# Shaping a minibinder against a DUF3750 protein

The starting design is a 63-residue minibinder with three helices, set against a DUF3750 domain-containing protein. In this tutorial, structures and binding effects alike are inferred by computation rather than observed.

Target: MKNPILVLLLVMLVSGCANNNWRTASREPAGIASSPVEDSRAVIEIYAADAFSWRGWFAVHPWMAIKAVNAKEYTVYEVIGWRVKRGLPALRQYTTVTPDRYWYGSKPELLLSIKGEKAELLIPKINAAIARYPWADEYSVFPGPNSNTFLAWIGQQVPELGLELPFSAIGSGYAN

Starting design: SFIEFLKGLSREQLFQLLRAFEEELEETAEEKANEEDEEYKFMDEQLMEDAKTMIKPVKEVLQ

Structure prediction before any mutation:
């Protein structure tokens, strides 16, 4: 039985070309995340957007944003392959008030949202899982390790999250 | 898995997929050649490497 998304991919290949211009693709905030000033609660949010260009035909790019109680910004964790080409770890950490930006033209979807006391209890477990992530310096789109490998690892290490990744999370199986 | 998905495709579908990846590789190589910003060049290099990586299993299933 054929995968419906990949069947749609084959139809799209007949009808047009992928957008390959990183420079013109939107990185604007999507308006999903609460402002830290307006919401002081601890937050765990996991986003996914279609991967850029032709990879988006069958794959998503996920990332995780966490914020402690009263923090002024979210901390975002994501795996970025081209960083390895620059001699940097694939696993990136940065802070922002807008963790929900478009991923180079693709609108993010919220896969998981936990706020308040449950987030407060789980964030230390997430931090420990991040600290022991085995592939922070590696990247491969297939079979992995990639951004989906990282989120799958987090979900395995912290099962209380109840994280479910879509079938298009190519590379999630590398964490097994 | 992705490999099992590929094994379920017809030979014609595999050739169409292979052609599409090869066309995207050529388009990205052209964009990289015209790009002057080092960061975007690294991003294009990653996209090219990803295309090359995905071509390999398609060719293996075709054999």
């Amino acid at each position: 039985m054929k995968n419906p998304i990949l069947v749609l991919l084959l139809v799209m290949l007949v009808s047009g070309c992928a957008n390959n211009n990183w420079r013109t693709a939107s990185r604007e905030p999507a308006g999903i995340a609460s402002s830290p000033v307006e919401d002081s609660r601890a937050v765990i949010e996991i986003y996914a957007a279609d991967a850029f260009s032709w990879r988006g035909w069958f794959a998503v790019h996920p990332w995780m944003a966490i914020k402690a109680v009263n923090a002024k910004e979210y901390t975002v964790y994501e795996v970025i392959g081209w960083r390895v080409k620059r001699g940097l770890p694939a696993l990136r950490q940065y802070t922002t008030v807008t963790p929900d930006r478009y991923w180079y033209g693709s609108k993010p979807e919220l896969l998981l949202s936990i706020k308040g006391e449950k987030a407060e209890l789980l964030i230390p477990k997430i931090n420990a899982a991040i600290a022991r992530y085995p592939w922070a310096d590696e990247y491969s789109v297939f079979p992995g390790p990639n951004s989906n490998t990282f989120l799958a690892w987090i979900g395995q290490q912290v099962p209380e999250l109840g994280l479910e990744l879509p079938f298009s999370a190519i590379g999630s199986g590398y964490a097994n | 898995s992705f490999i099992e998905f590929l094994k379920g495709l017809s030979r014609e579908q595999l050739f169409q997929l292979l052609r599409a990846f090869e066309e995207e590789l050529e388009e990205t190589a052209e964009e990289k050649a015209n790009e002057e910003d080092e960061e975007y060049k690294f991003m294009d290099e990653q996209l090219m490497e990803d295309a090359k990586t995905m071509i390999k299993p398609v060719k293996e299933v075709l054999q």

The binder's helix 3 supplies most of the interface, running from the target's Trp22, Arg23 and Trp82 past Trp54 and Arg55 to Phe142. Helix 1 also reaches that phenylalanine, while helix 2 lies against the target's Asn20, Trp54 and Phe58.

Each new design adds mutations to the working design, the best so far, and replaces it only if predicted to bind better.

## The first half of helix 3

Does L17P + E39L + Y40W weaken or strengthen predicted binding? It weakens it greatly. The binder's Glu39 had bonded to the target's Trp82 and Arg86, and its Tyr40 lay against Trp22 and Arg23. No reliable placement emerges for the new design. Leucine cannot form those polar bonds and proline may disrupt helix 2, but the causes cannot be separated.

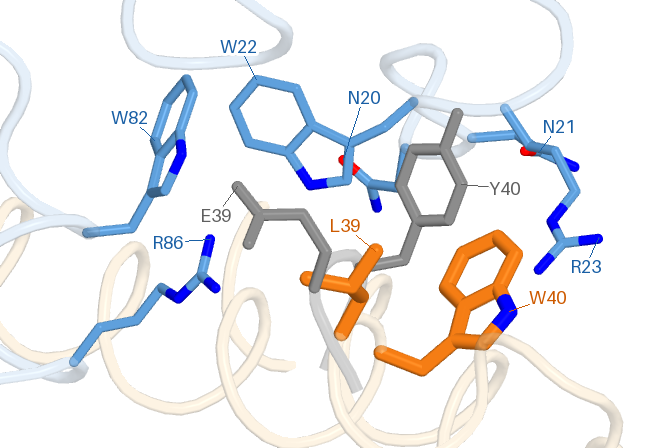
E39L + Y40W, overlaid on the earlier pose near the target's Trp22, Arg23, Trp82 and Arg86, with old side chains gray, new ones orange and target residues blue. These views use one predicted model apiece and draw its polar contacts as dashes; the text follows the consensus of the predictions, so the two can differ.

True or false: G8E + D44G makes a weaker binder in the model. True. Binder position 8 makes no lasting contact either way, while Gly44 gives up aspartate's hydrogen bond to the target's Trp22. Glycine also tends to destabilize helices, which may contribute.

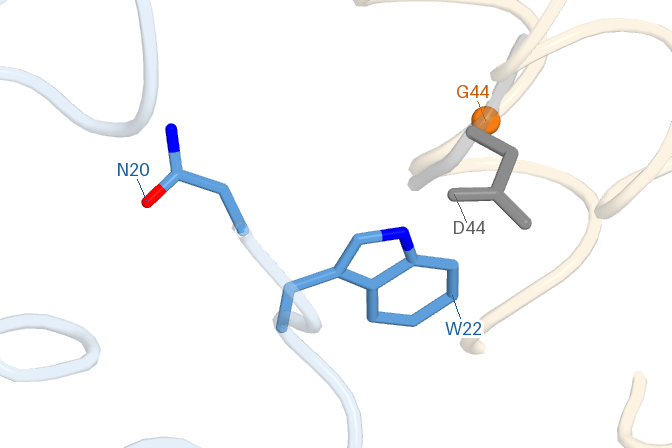
D44G beside the target's Asn20 and Trp22.

## Helix 1, its loop and their neighbors

Does F5M + F42A tighten or loosen the modelled complex? It tightens it, and this becomes the working design. The binder's Met5 grazes the target's Asn3, where phenylalanine had no stable partner. Ala42 keeps contact with the target's Arg86 but leaves Lys85, against which the binder's Glu49 now settles. Neither mutation can be credited alone.

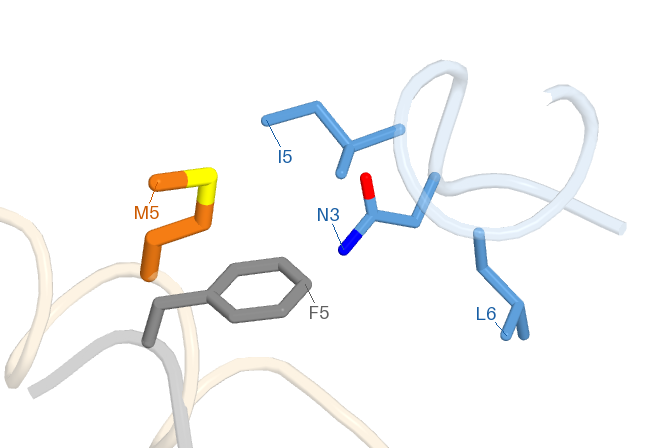
F5M near the target's Asn3, Ile5 and Leu6.

Up, down or flat: predicted binding after L9S + D44I? Down. The binder's Ser9 only brushes the target's Asn3 and Leu6, and Ile44 cannot hydrogen-bond to Trp22. The binder's Phe2 and Phe21 also lose hydrophobic contacts, perhaps because the former Leu9 helped hold their helices in place.

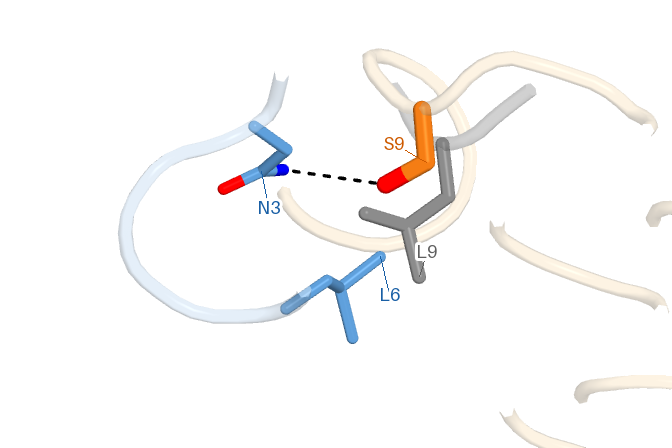
L9S near the target's Asn3 and Leu6.

## Around the target's Arg55

Is Q13N + L47F + D50M expected to weaken or strengthen binding? To weaken it sharply. The binder's Asn13 picks up the target's Val7, and Phe47 reaches Trp22, but Met50 forfeits aspartate's salt bridge to Arg55. The binder shifts, and helix 1 loses its hold on the target's Phe142. The added hydrophobic bulk apparently cannot make up for this.

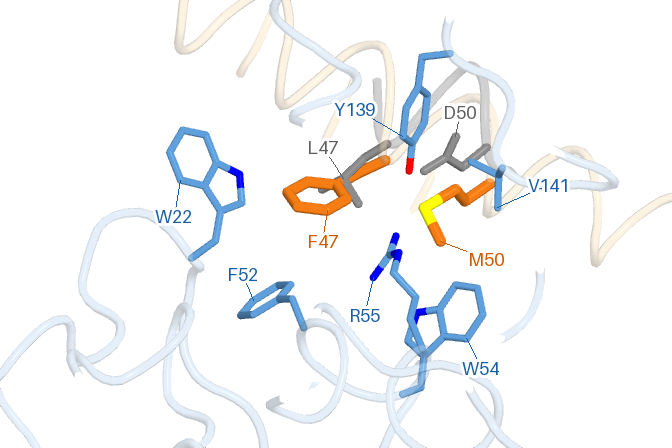
L47F + D50M among the target's Trp22, Phe52, Trp54, Arg55 and Val141.

True or false: E49L + D50H lowers predicted affinity. True, and by a wide margin. The binder's Glu49 and Asp50 had paired with the target's Lys85 and Arg55. With both negative charges gone, the model cannot place the binder with any certainty. Both designs that replace Asp50 fare badly, suggesting its charge matters, though it never changes alone.

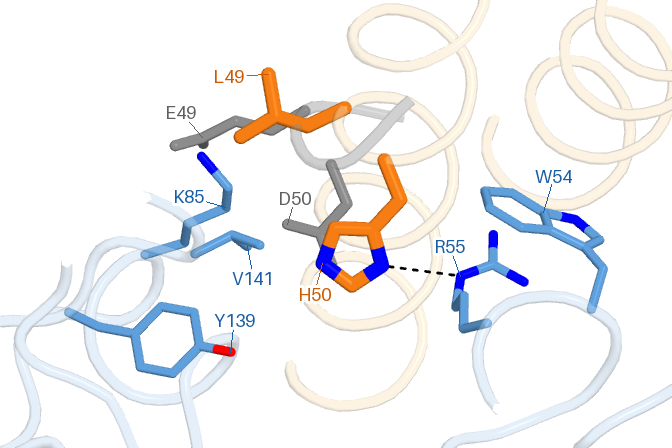
E49L + D50H near the target's Trp54, Arg55 and Lys85.

## The face of helix 2 and the target's basic edge

In the model, does S1G + I3L + Q16R + E24A tighten or loosen the complex? Neither; it is about the same, and the working design stays. The binder's Gly1 skims the target's Phe167, Leu3 loses isoleucine's contact with Phe142, and Arg16 finds no partner. Its Ala24 still meets the target's Trp54 without glutamate's hydrogen bond to Asn20, so that bond looks dispensable.

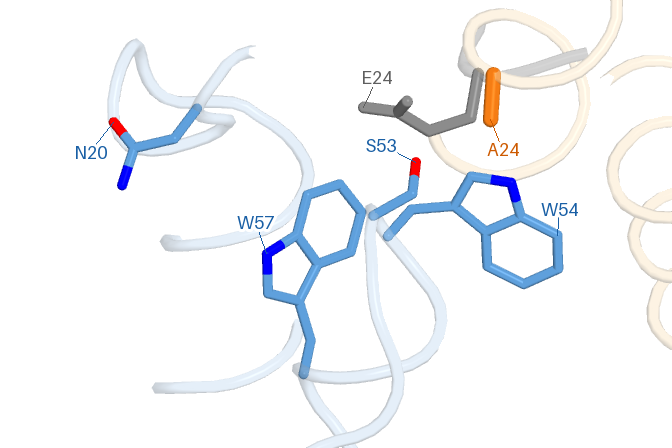
E24A near the target's Asn20, Trp54 and Trp57.

Does predicted binding go up, down or stay flat after A20V + E39D + A42K? Far down. The binder's Val20 meets the target's Trp57 as alanine did. Its shorter Asp39 trades a hydrogen bond to the target's Trp82 for a salt bridge to Arg86. Binder Lys42 puts a positive charge against the target's Lys85 and Arg86, so repulsion is one plausible cause.

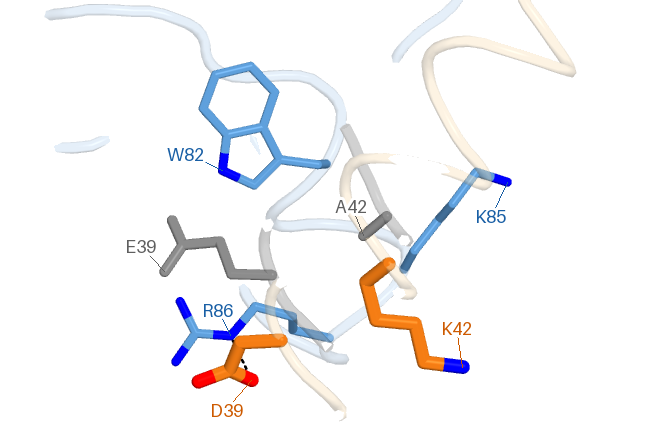
E39D + A42K beside the target's Trp82, Lys85 and Arg86.

## Against the target's Trp22

Does Y40F + L47Y weaken or strengthen modelled binding? It weakens it. The binder's Phe40 keeps tyrosine's partners, while Tyr47 touches more of the target than leucine did and hydrogen-bonds to Ser53 and Trp54. Yet the binder's Asp50 loses contact with that tryptophan. A large ring at position 47 may crowd its neighbors.

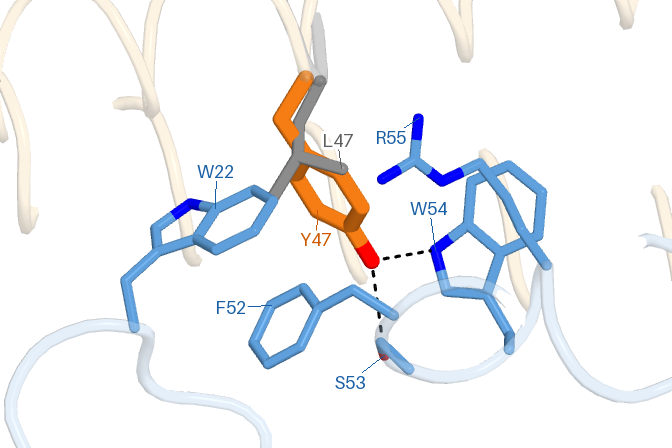
L47Y among the target's Trp22, Phe52, Ser53, Trp54 and Arg55.

True or false: Y40R + M43A is predicted to bind more weakly. True. The binder's Arg40 stays against the target's Trp22 but brings a like charge close to Arg23. Its Ala43 still touches the target's Trp22 and Trp82, but falls short of Tyr104, which methionine reached. Repulsion and poorer filling could both contribute.

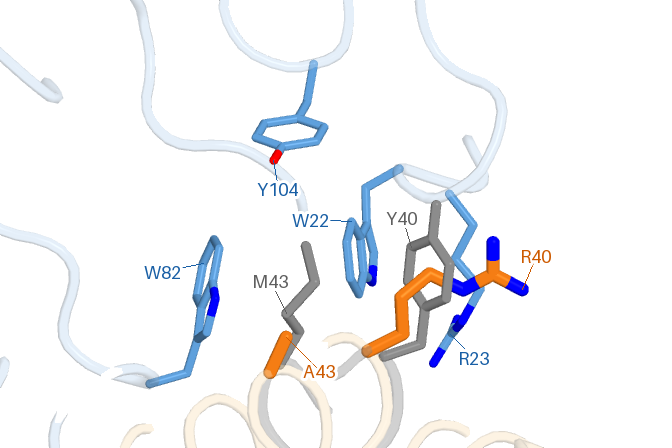
Y40R + M43A near the target's Trp22, Arg23, Trp82 and Tyr104.

## Helix 2 and the loop after it

Does L17E + E35T tighten or loosen the computed complex? It loosens it. The binder's Glu17 makes a new contact with the target's Leu9, but an oily side chain is a poor partner for a charge. Meanwhile, binder Thr35 loses glutamate's salt bridge to the target's Arg23.

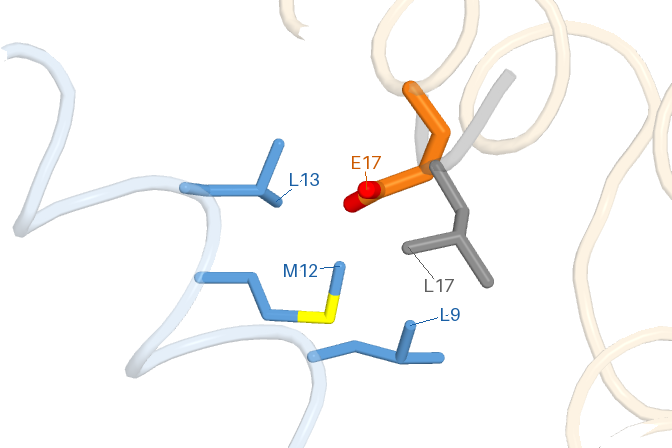
L17E near the target's Leu9, Met12 and Leu13.

Up, down or flat: expected binding after A20I + E35W? Down. The binder's Ile20 retains the target's Trp57 as its partner, while Trp35 makes no lasting contact. The salt bridge to the target's Arg23 is again missing, a shared loss that suggests an acid suits binder position 35.

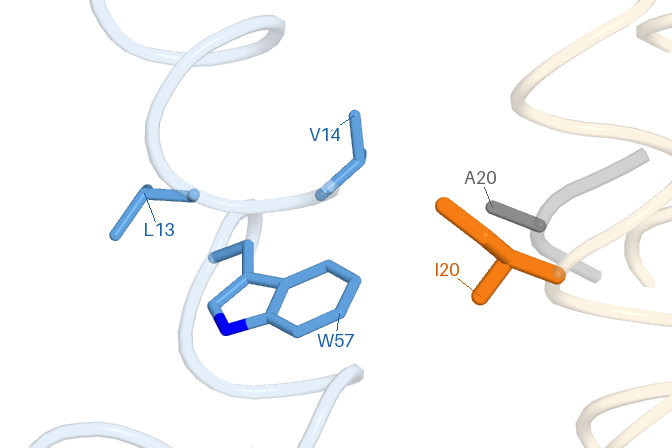
A20I near the target's Leu13, Val14 and Trp57.

## Beside the target's Trp82

Does Y40F + A42F weaken or strengthen predicted binding? Neither; it holds steady, and the mutations are not kept. The binder's Phe40 still lies against the target's Trp22 and Arg23, and the restored Phe42 regains Lys85. Tyrosine's hydroxyl thus seems optional, which points toward L47Y as the trouble in the earlier Y40F design.

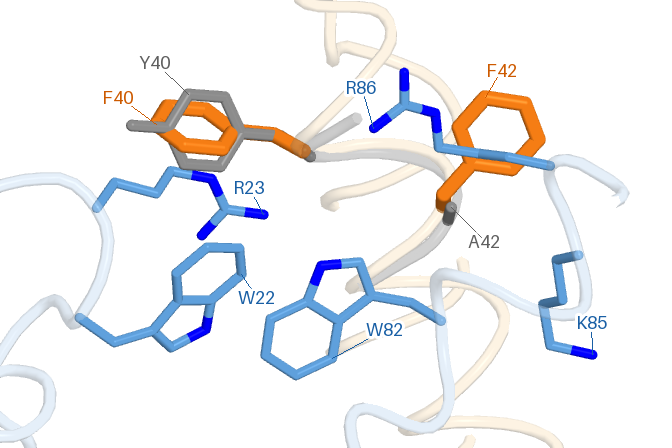
Y40F + A42F near the target's Trp22, Arg23, Lys85 and Arg86.

True or false: D44M + Q46W reduces computed affinity. True. The binder's Met44 rests against the target's Trp22 without aspartate's hydrogen bond. Its Trp46 keeps the target's Gly81, Trp82 and Tyr139 but loses Lys85. Farther off, the binder's Ile3 and Phe21 lose contacts, so the extra bulk may disturb the wider fit.

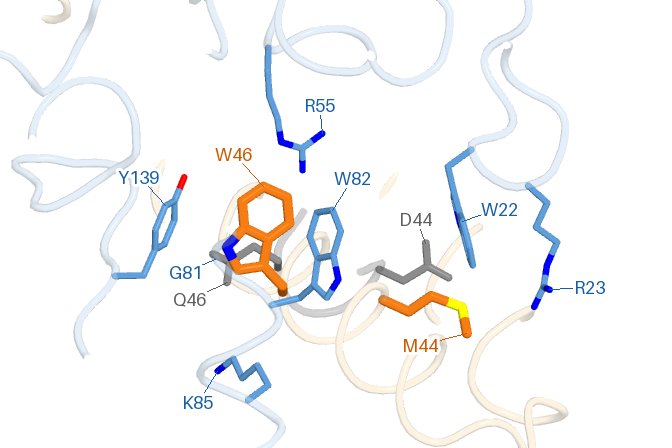
D44M + Q46W near the target's Trp22, Gly81, Trp82, Lys85 and Tyr139.

## Near the target's Trp54 and Phe142

In the model, does F2Y + E24A + N34K + E49D tighten or loosen the complex? It tightens it, and all four mutations enter the working design. The binder's Tyr2 keeps the target's Phe142 but leaves Phe58 and Ile170. Binder Ala24 stays on the target's Trp54, Lys34 has no partner, and Asp49 preserves the salt bridge to Lys85. Elsewhere, the binder's Phe21 and Met43 gain aromatic neighbors, but the contacts do not clearly explain the gain.

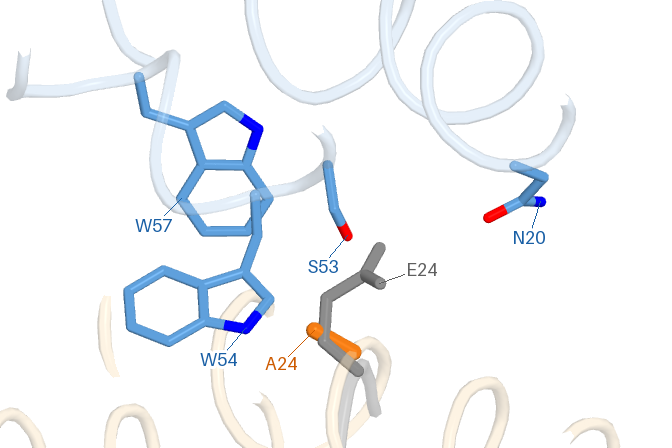
E24A beside the target's Asn20, Ser53, Trp54 and Trp57.

Up, down or flat: predicted binding after S1G + Y2F + P57V? Up, and these mutations are carried forward. The binder's Gly1 makes no lasting contact, but the restored Phe2 regains the target's Phe58 and Ile170 alongside Phe142. Binder Val57 meets that same Phe142 and supplies the backbone hydrogen that proline lacks, possibly steadying helix 3. Their separate contributions are unknown.

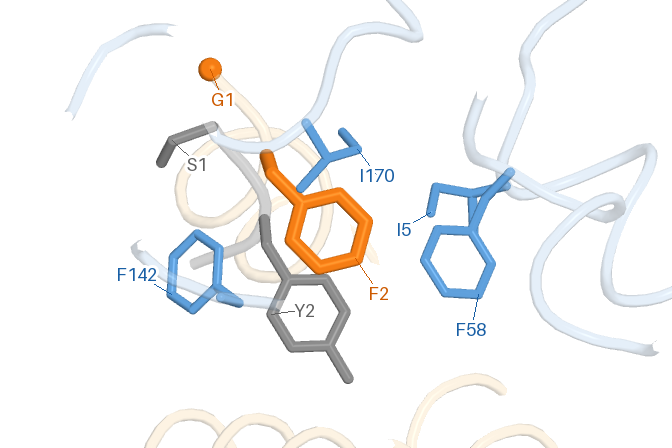
S1G + Y2F near the target's Ile5, Phe58, Phe142 and Ile170.

## What this target wants

That last design is the best overall, with a confidently modelled interface and far better predicted binding than the start. It carries S1G + F5M + E24A + N34K + F42A + E49D + P57V.

Final design: GFIEMLKGLSREQLFQLLRAFEEALEETAEEKAKEEDEEYKAMDEQLMDDAKTMIKVVKEVLQ

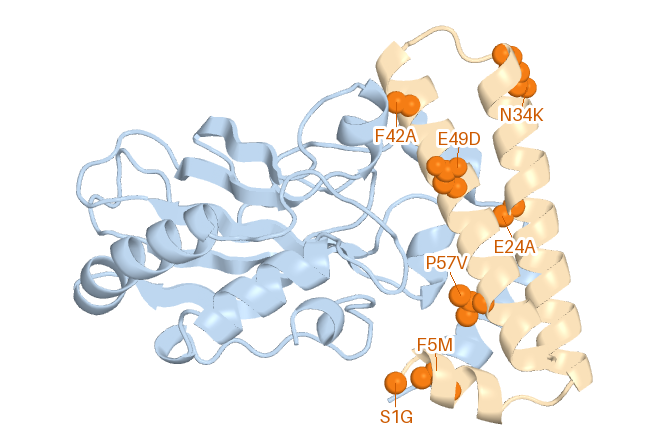
The whole final complex, with the target pale blue, the binder pale orange and side chains that differ from the start as orange spheres.

The predictions favor hydrophobic side chains along the target's aromatic surface. The binder's Phe2, Ile3 and Val57 gather around the target's Phe142, and its Phe21 and Met54 cover Trp54 and Phe58. Near the target's Trp22, they favor tyrosine or phenylalanine at binder position 40, methionine at 43 and leucine at 47. Alanine suffices at 24 and 42, while glutamine suits 46.

They also favor acids facing the target's positive charges: binder Glu35 and Asp44 at Arg23, Glu39 at Arg86, Asp49 at Lys85 and Asp50 at Arg55. Asp44's original hydrogen bond to the target's Trp22 disappears even in an improved design, so its charge or helical fit may matter more.

Because mutations always came in groups, the cautions are inferences. The predictions favor designs that keep those acids and avoid positive charge at binder positions 40 and 42, large rings at 46 and 47, and proline or a charge at 17.